Researcher: What is the target, and where does the binder sit?

Modeller: It is a FlgD Ig-like domain-containing protein from a Bacteroidota bacterium, possibly just one domain of it. The site is a face of strands with exposed hydrophobic side chains, bordered by polar loops. All structures and binding outcomes here are computed predictions, not measurements.

Researcher: The target sequence is: MYVPTGFTPQDNDQALRIWKPVGMNLDQYQVVVINERGNVVFSSSKLDENGSPAEGWDGTTGGEQMPTGNYMWSISAKFKDGRVWDGTDLGDGNSNTYGFLLLIR

The starting binder, a 79-residue minibinder, is: SLSKRFPEKYDKKIVKRLIRMVKNLAKNYKKMSKAERKFIYRMLKHMYEDIKESGEEDKELKELERVLKKALEKMKKMQ

Predicted structure:
Amino acid sequence: MYVPTGFTPQDNDQALRIWKPVGMNLDQYQVVVINERGNVVFSSSKLDENGSPAEGWDGTTGGEQMPTGNYMWSISAKFKDGRVWDGTDLGDGNSNTYGFLLLIR
Amino acid sequence: SLSKRFPEKYDKKIVKRLIRMVKNLAKNYKKMSKAERKFIYRMLKHMYEDIKESGEEDKELKELERVLKKALEKMKKMQ
């Protein structure tokens, strides 16, 4: 499973216009993106038929464009075979990984 | 002495940003949905455990550890 480190909503390349984790064969999945003020600006738990993240973040919240800057992401994910994504177990069979992404306008 | 577990995660600039974000998350916690509160609590607990396990004595990391501990205690009372 791969998590992009940034994106540019106005890019000529459509793939760079959204931020979306890449993976497959997921059974449980939740992602959130948080701005520097501590507000959730994007969340999704949707998987497609391949168990891949179905939604990406276009850099907006409620139709409002979010500014250039650093955002924190966190993911909780488990594969269909029961393995926790990232390989780290916090003692309850789940792992909430975290990192940063850069939105550039 | 060869390996700090998360040296790139503990750059001073990043740690100051994390301190600010953890304080803001704790401030906004009551406004979050029940599902969001559970998710954010677990994320911060993971971050706190990573820093504790690192054994780092850097002043900024100690402050982040303290801020995380306080935030987690406060959030636990709100659940």

How do they meet?

Modeller: Through the binder's first two helices. Its L18, M21, L25, I40, M43 and M47 cover a patch formed by target I34, M72, Y98 and F100, with polar contacts around the edge.

Researcher: What happens with the binder mutations M21→F, N28→G and H46→M together?

Modeller: Predicted binding is far weaker, and no reliable pose emerges. M21 lay against target E36, M72 and F100, N28 hydrogen-bonded to the R37–N39 loop, and H46 met L90, N96 and Y98. Crowding by phenylalanine or lost hydrogen bonds could be responsible, but the effects cannot be separated.

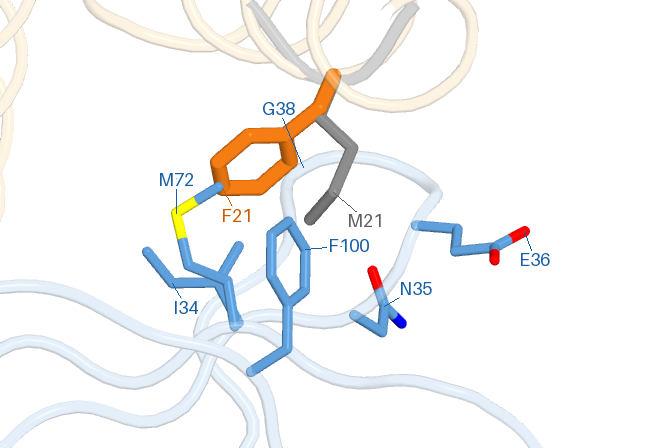
M21→F laid onto the earlier pose, with the old side chain gray, the new one orange, and target residues including E36, M72 and F100 blue. These views use one predicted model apiece and draw its polar contacts as dashes; the text follows the consensus of the predictions, so the two can differ.

Researcher: What about A26→V in the first helix?

Modeller: The prediction is essentially unchanged. Neither side chain holds a target contact, though binder R42 loses its hydrogen bond to target N96. The starting design remains the current lead.

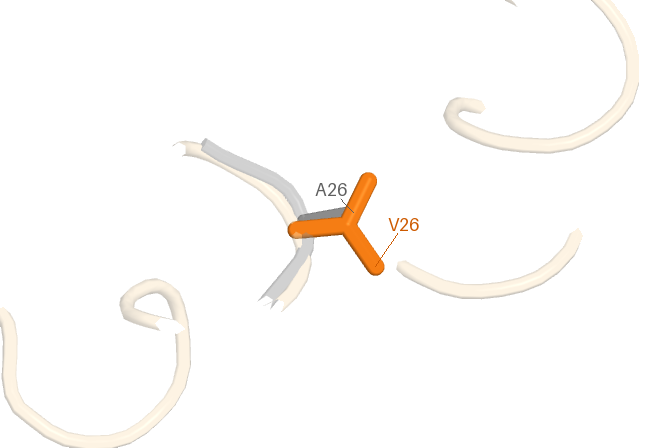
A26→V, with no target residue close enough to draw.

Researcher: And R17→K?

Modeller: This candidate comes out ahead in the prediction and becomes the current lead. Lysine preserves the salt bridge to target E36 and the packing on N70, while adding packing on E36 and a hydrogen bond to N70. Binder M21 also reaches target I34. The slimmer positive side chain may fit this pose better.

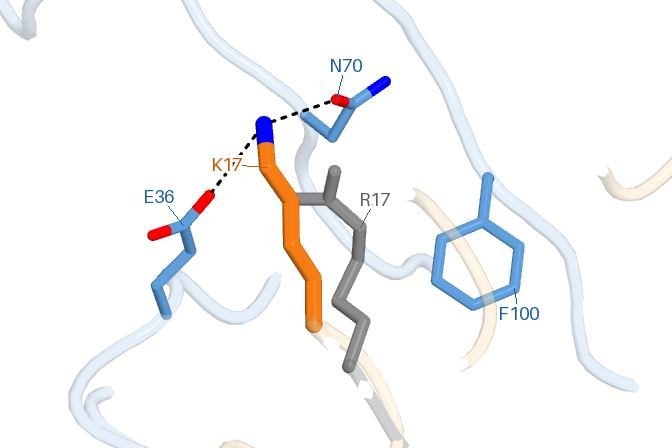
R17→K with target E36, N70 and F100.

Researcher: What does F39→L do in the second helix?

Modeller: It is predicted to boost binding and is kept. Leucine retains contact with target Q30, V32 and S74–S76 and adds V31, while the backbone hydrogen bond to N96 disappears. The pose shifts: binder R42 and H46 lose contacts with target N96, binder M32 meets target V40, and binder A35's backbone bonds to target Q30. The smaller side chain may let the helix settle differently on the strands.

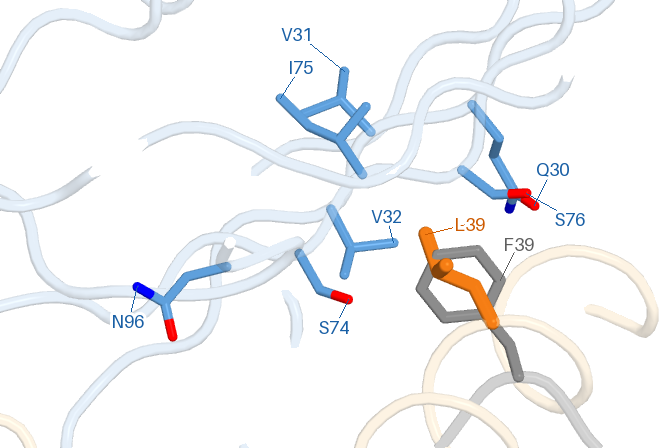
F39→L with target Q30–V32, S74–S76 and N96.

Researcher: How about R5→A, K17→R and S54→T?

Modeller: The candidate ties with the current lead in the prediction and is set aside. Binder position 17 trades its salt bridge to target E36 for a glancing contact. A5 only brushes target L90 and N96, and position 54 stays out of contact.

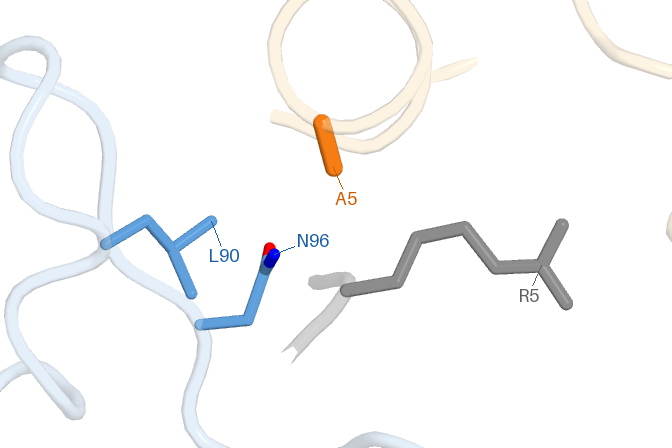
R5→A near target L90 and N96, with the old binder laid onto the new pose.

Researcher: And L2→N, R42→K and H46→D?

Modeller: Predicted binding is stronger, so all three carry forward. Position 2 makes no lasting contact, and 42 and 46 only skim the target before and after, ending near T97. Elsewhere, binder D50 gains a hydrogen bond to target Y98 and binder Y10 packs on target F100, while binder E36 leaves target V32. The benefit may be indirect, and no single mutation can be credited.

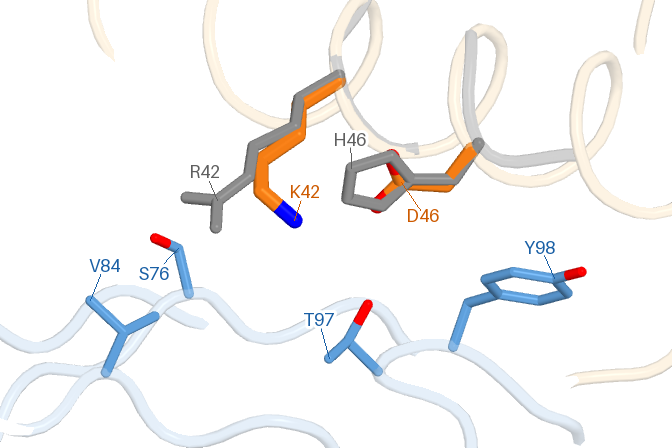
H46→D and R42→K with target S76, V84, T97 and Y98.

Researcher: What comes of S3→N, N24→G and A35→G?

Modeller: They come out ahead in the prediction, giving a new current lead. G24 gives up asparagine's hydrogen bond and packing with target R37, and N3 loses a faint contact with target N94. G35 keeps the backbone bond to target Q30, while binder E36 leaves target V40. These contacts do not explain the gain.

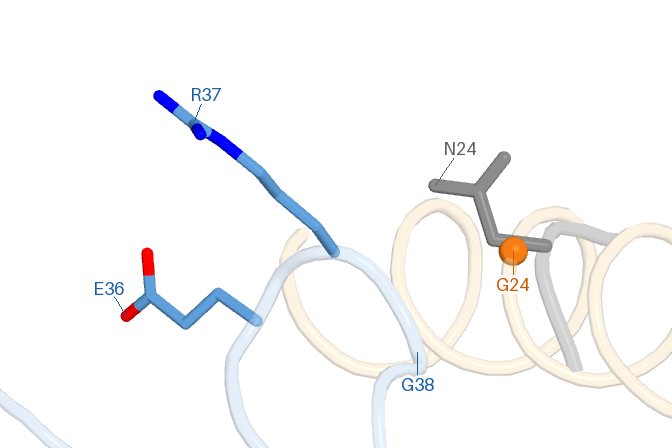
N24→G beside target E36, R37 and G38.

Researcher: What about R20→H, M21→K and G24→H?

Modeller: The candidate falls far behind in the prediction, with no dependable pose. R20 formed a salt bridge with target E36, M21 packed on target I34, E36 and M72, and G24 lay beside the target's loop. Burying lysine's charge is a plausible cost, but so are losing the salt bridge and adding bulk at 24.

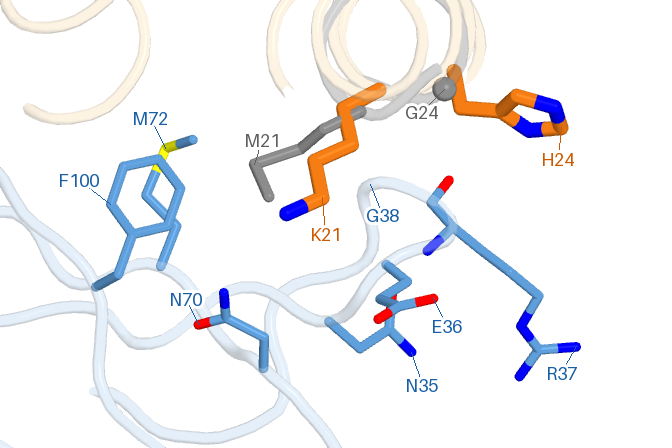
M21→K and G24→H with target N35–G38, N70, M72 and F100.

Researcher: And the binder's own E36→Y?

Modeller: It is predicted to diminish binding sharply. Tyrosine keeps glutamate's hydrogen bond and packing with target S43 and adds Q30 and V32. However, binder M32, G35 and L39 lose contacts with target V40, Q30 and V31, respectively. The ring may gain its contacts by displacing its neighbours.

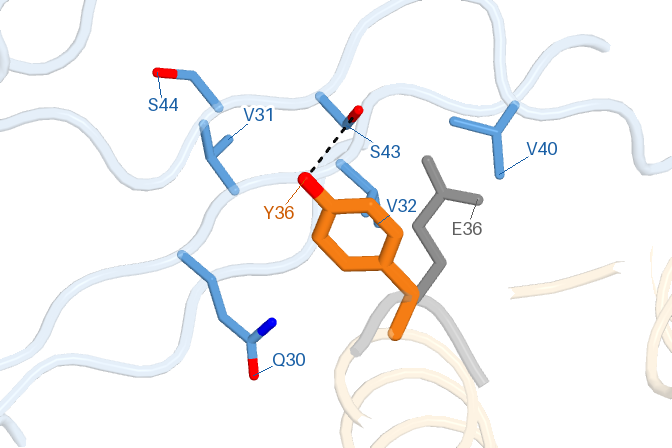
Binder E36→Y with target Q30–V32, V40, S43 and S44.

Researcher: What does K17→R do alone?

Modeller: Predicted binding holds level, and lysine stays. Both pack on target E36, and here arginine adds a salt bridge. Lysine's earlier advantage seems to have depended on the surrounding design.

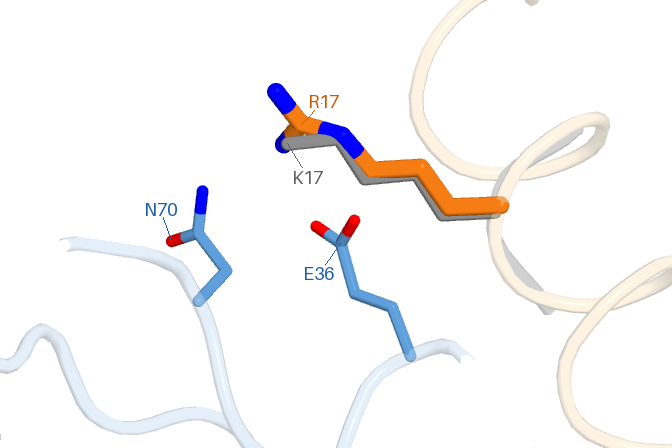
K17→R with target E36 and N70.

Researcher: How does binder E36→V fare?

Modeller: It comes out behind in the prediction. Valine packs on target V32 but cannot hydrogen-bond to S43. Binder G35 again loses target Q30, though binder R5 gains a backbone bond to target N96. Since tyrosine kept the S43 bond and did worse, glutamate's shape or charge probably matters too.

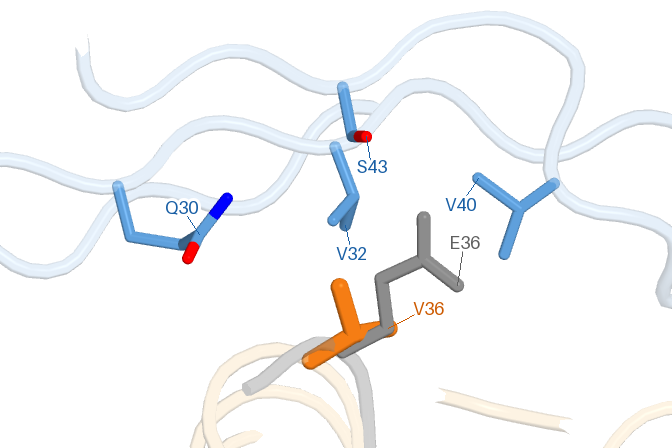
Binder E36→V with target Q30, V32, V40 and S43.

Researcher: And R5→A by itself?

Modeller: It makes no real difference to the prediction and is not kept. Neither side chain in this binder loop engages the target steadily.

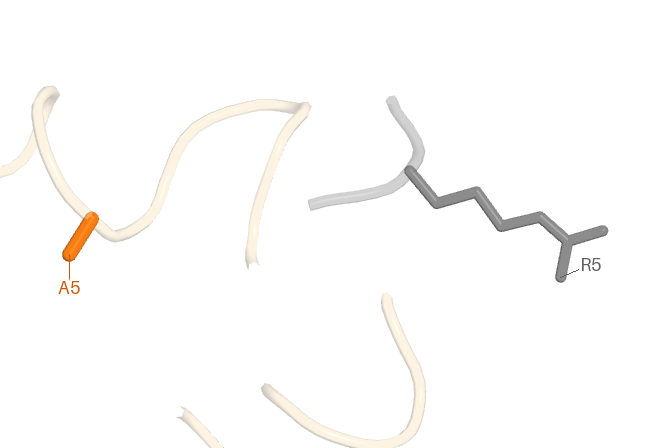
R5→A, with the old binder laid onto the new pose and no target residue close enough to draw.

Researcher: What about K4→V next door?

Modeller: Predicted binding is about the same, so the current lead stands. Neither lysine nor valine has a stable target contact to gain or lose.

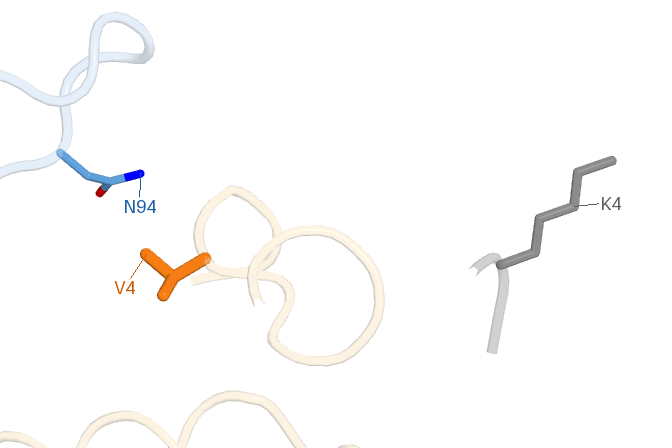
K4→V near target N94, with the old binder laid onto the new pose.

Researcher: What happens with I40→D?

Modeller: Predicted binding is much weaker. Isoleucine packs on target I34, whereas aspartate only grazes V32, I34 and V40. A short, charged side chain probably leaves that hydrophobic surface poorly covered and sheds water without finding a polar partner.

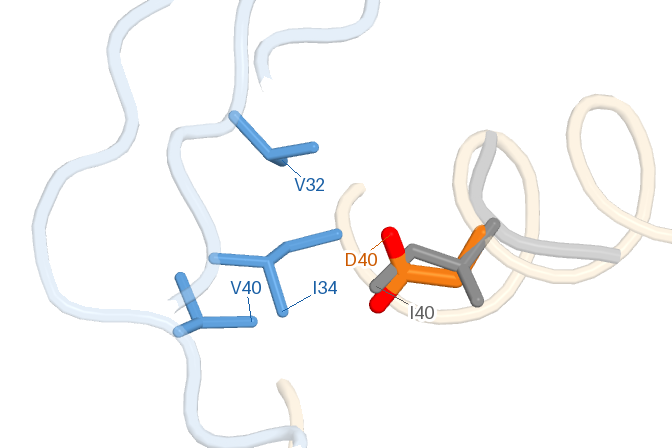
I40→D with target V32, I34 and V40.

Researcher: And N28→Q, E36→S and I40→L?

Modeller: Together they are predicted to diminish binding greatly. Q28 loses asparagine's hydrogen bonds to target G38 and N39, and S36 loses the bond to target S43. L40 still packs on target I34 and adds V32. The polar losses look the likelier cause, though none is isolated.

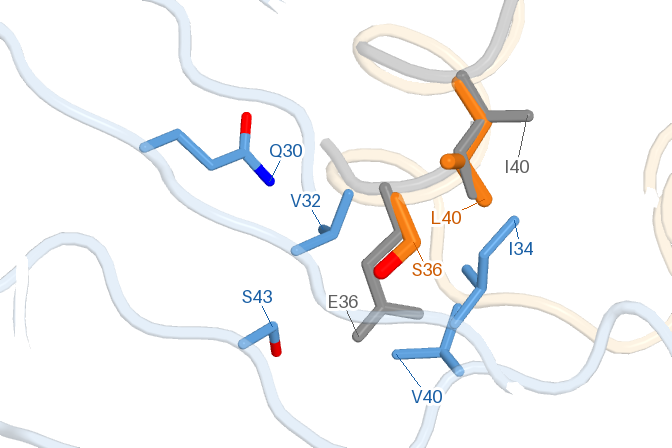
Binder E36→S and I40→L with target Q30, V32, I34, V40 and S43.

Researcher: How about P7→V?

Modeller: The prediction hardly moves, and proline stays. Position 7 remains out of contact. Binder R5 gains packing on target L90 and a salt bridge to D92, without evident benefit.

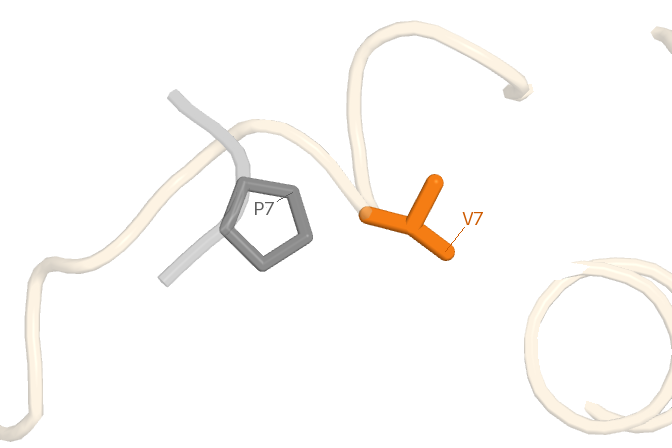
P7→V, with the old binder laid onto the new pose and no target residue close enough to draw.

Researcher: What does L39→T do?

Modeller: It draws level in the prediction and is not adopted. Threonine keeps target V32 and S74–S76, loses Q30 and V31, and hydrogen-bonds to S76, which may compensate. Binder G35's bond to target Q30 also goes, so that loss alone is unlikely to explain the results at position 36.

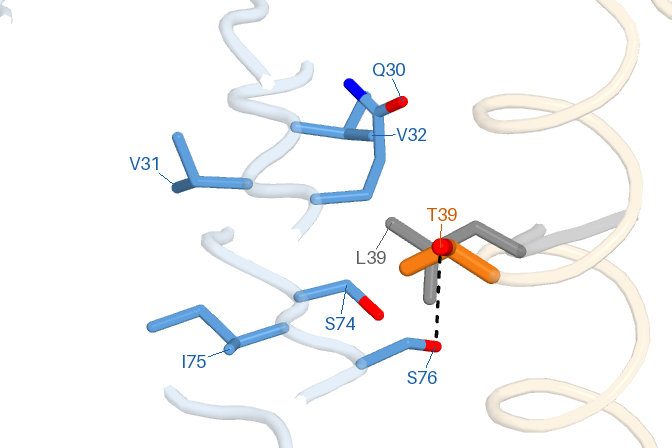
L39→T with target Q30–V32 and S74–S76.

Researcher: And K9→Y?

Modeller: Predicted binding is effectively unchanged, and lysine stays. K9 packs on target L90 and hydrogen-bonds to N96, while tyrosine maintains neither contact. Both therefore appear dispensable.

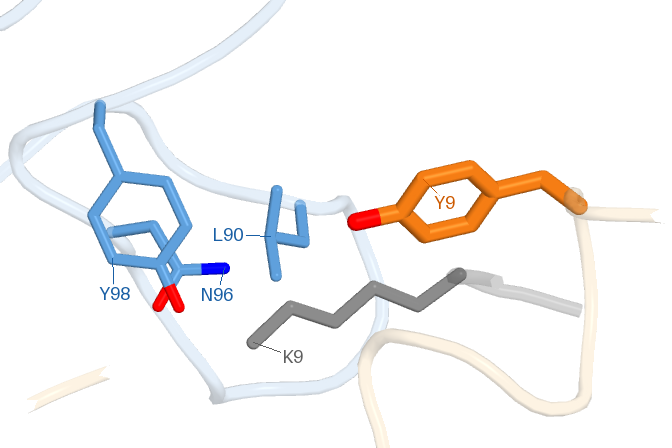
K9→Y with target L90, N96 and Y98.

Researcher: What about K4→V, R5→A and E73→K?

Modeller: The candidate is on a par with the current lead in the prediction and is not kept. A5 brushes target D92 and N94, while positions 4 and 73, the latter in the third helix, remain out of contact.

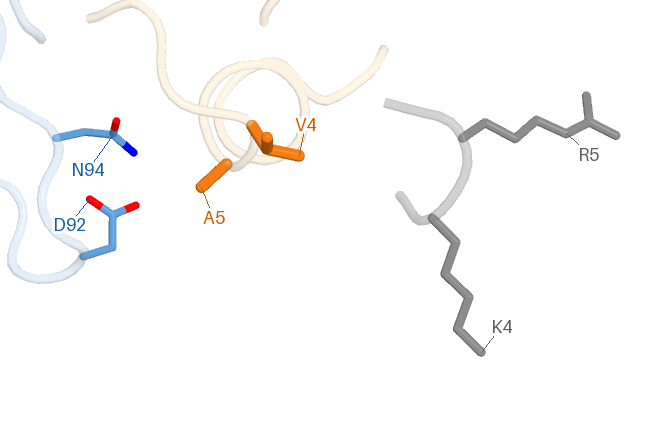
R5→A and K4→V near target D92 and N94, with the old binder laid onto the new pose.

Researcher: Which design is best overall?

Modeller: The one carrying L2→N, S3→N, R17→K, N24→G, A35→G, F39→L, R42→K and H46→D. It comes out far ahead of the start in the prediction, with a confidently modelled interface.

Its sequence is: SNNKRFPEKYDKKIVKKLIRMVKGLAKNYKKMSKGERKLIYKMLKDMYEDIKESGEEDKELKELERVLKKALEKMKKMQ

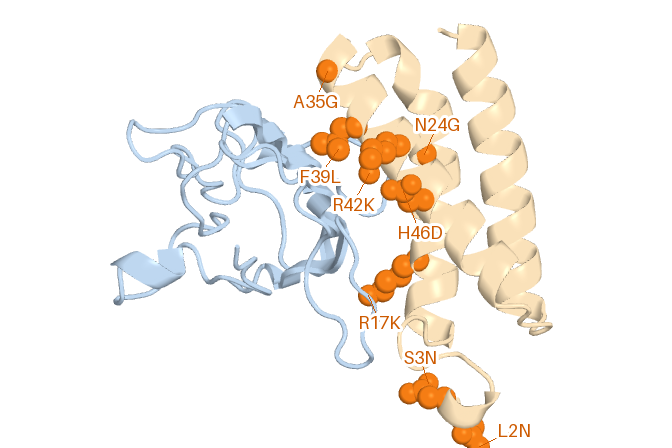
The final complex, with the target pale blue, the binder pale orange, and side chains that differ from the start as orange spheres.

Researcher: So what does this target want from a binder?

Modeller: The predictions favor hydrophobic cover for target I34, M72, Y98 and F100, supplied by binder I14, L18, M21, L25, I40, M43 and M47. Of these, only I40 is tested alone. At binder position 39, leucine beats phenylalanine, and threonine does about as well as leucine.

Around the edge, they favor glutamate at binder 36 facing target S43. The best design also places positive side chains at 17 and 20 beside target E36, asparagine at 28 against target G38 and N39, and aspartate at 50 against target Y98. The binder's N-terminal loop tolerates the changes tried.

They argue against aspartate at 40 and tyrosine or valine at 36. Less certainly, since those mutations come in groups, they argue against replacing M21 or N28. Extra contacts are not enough if they unsettle the fit around them.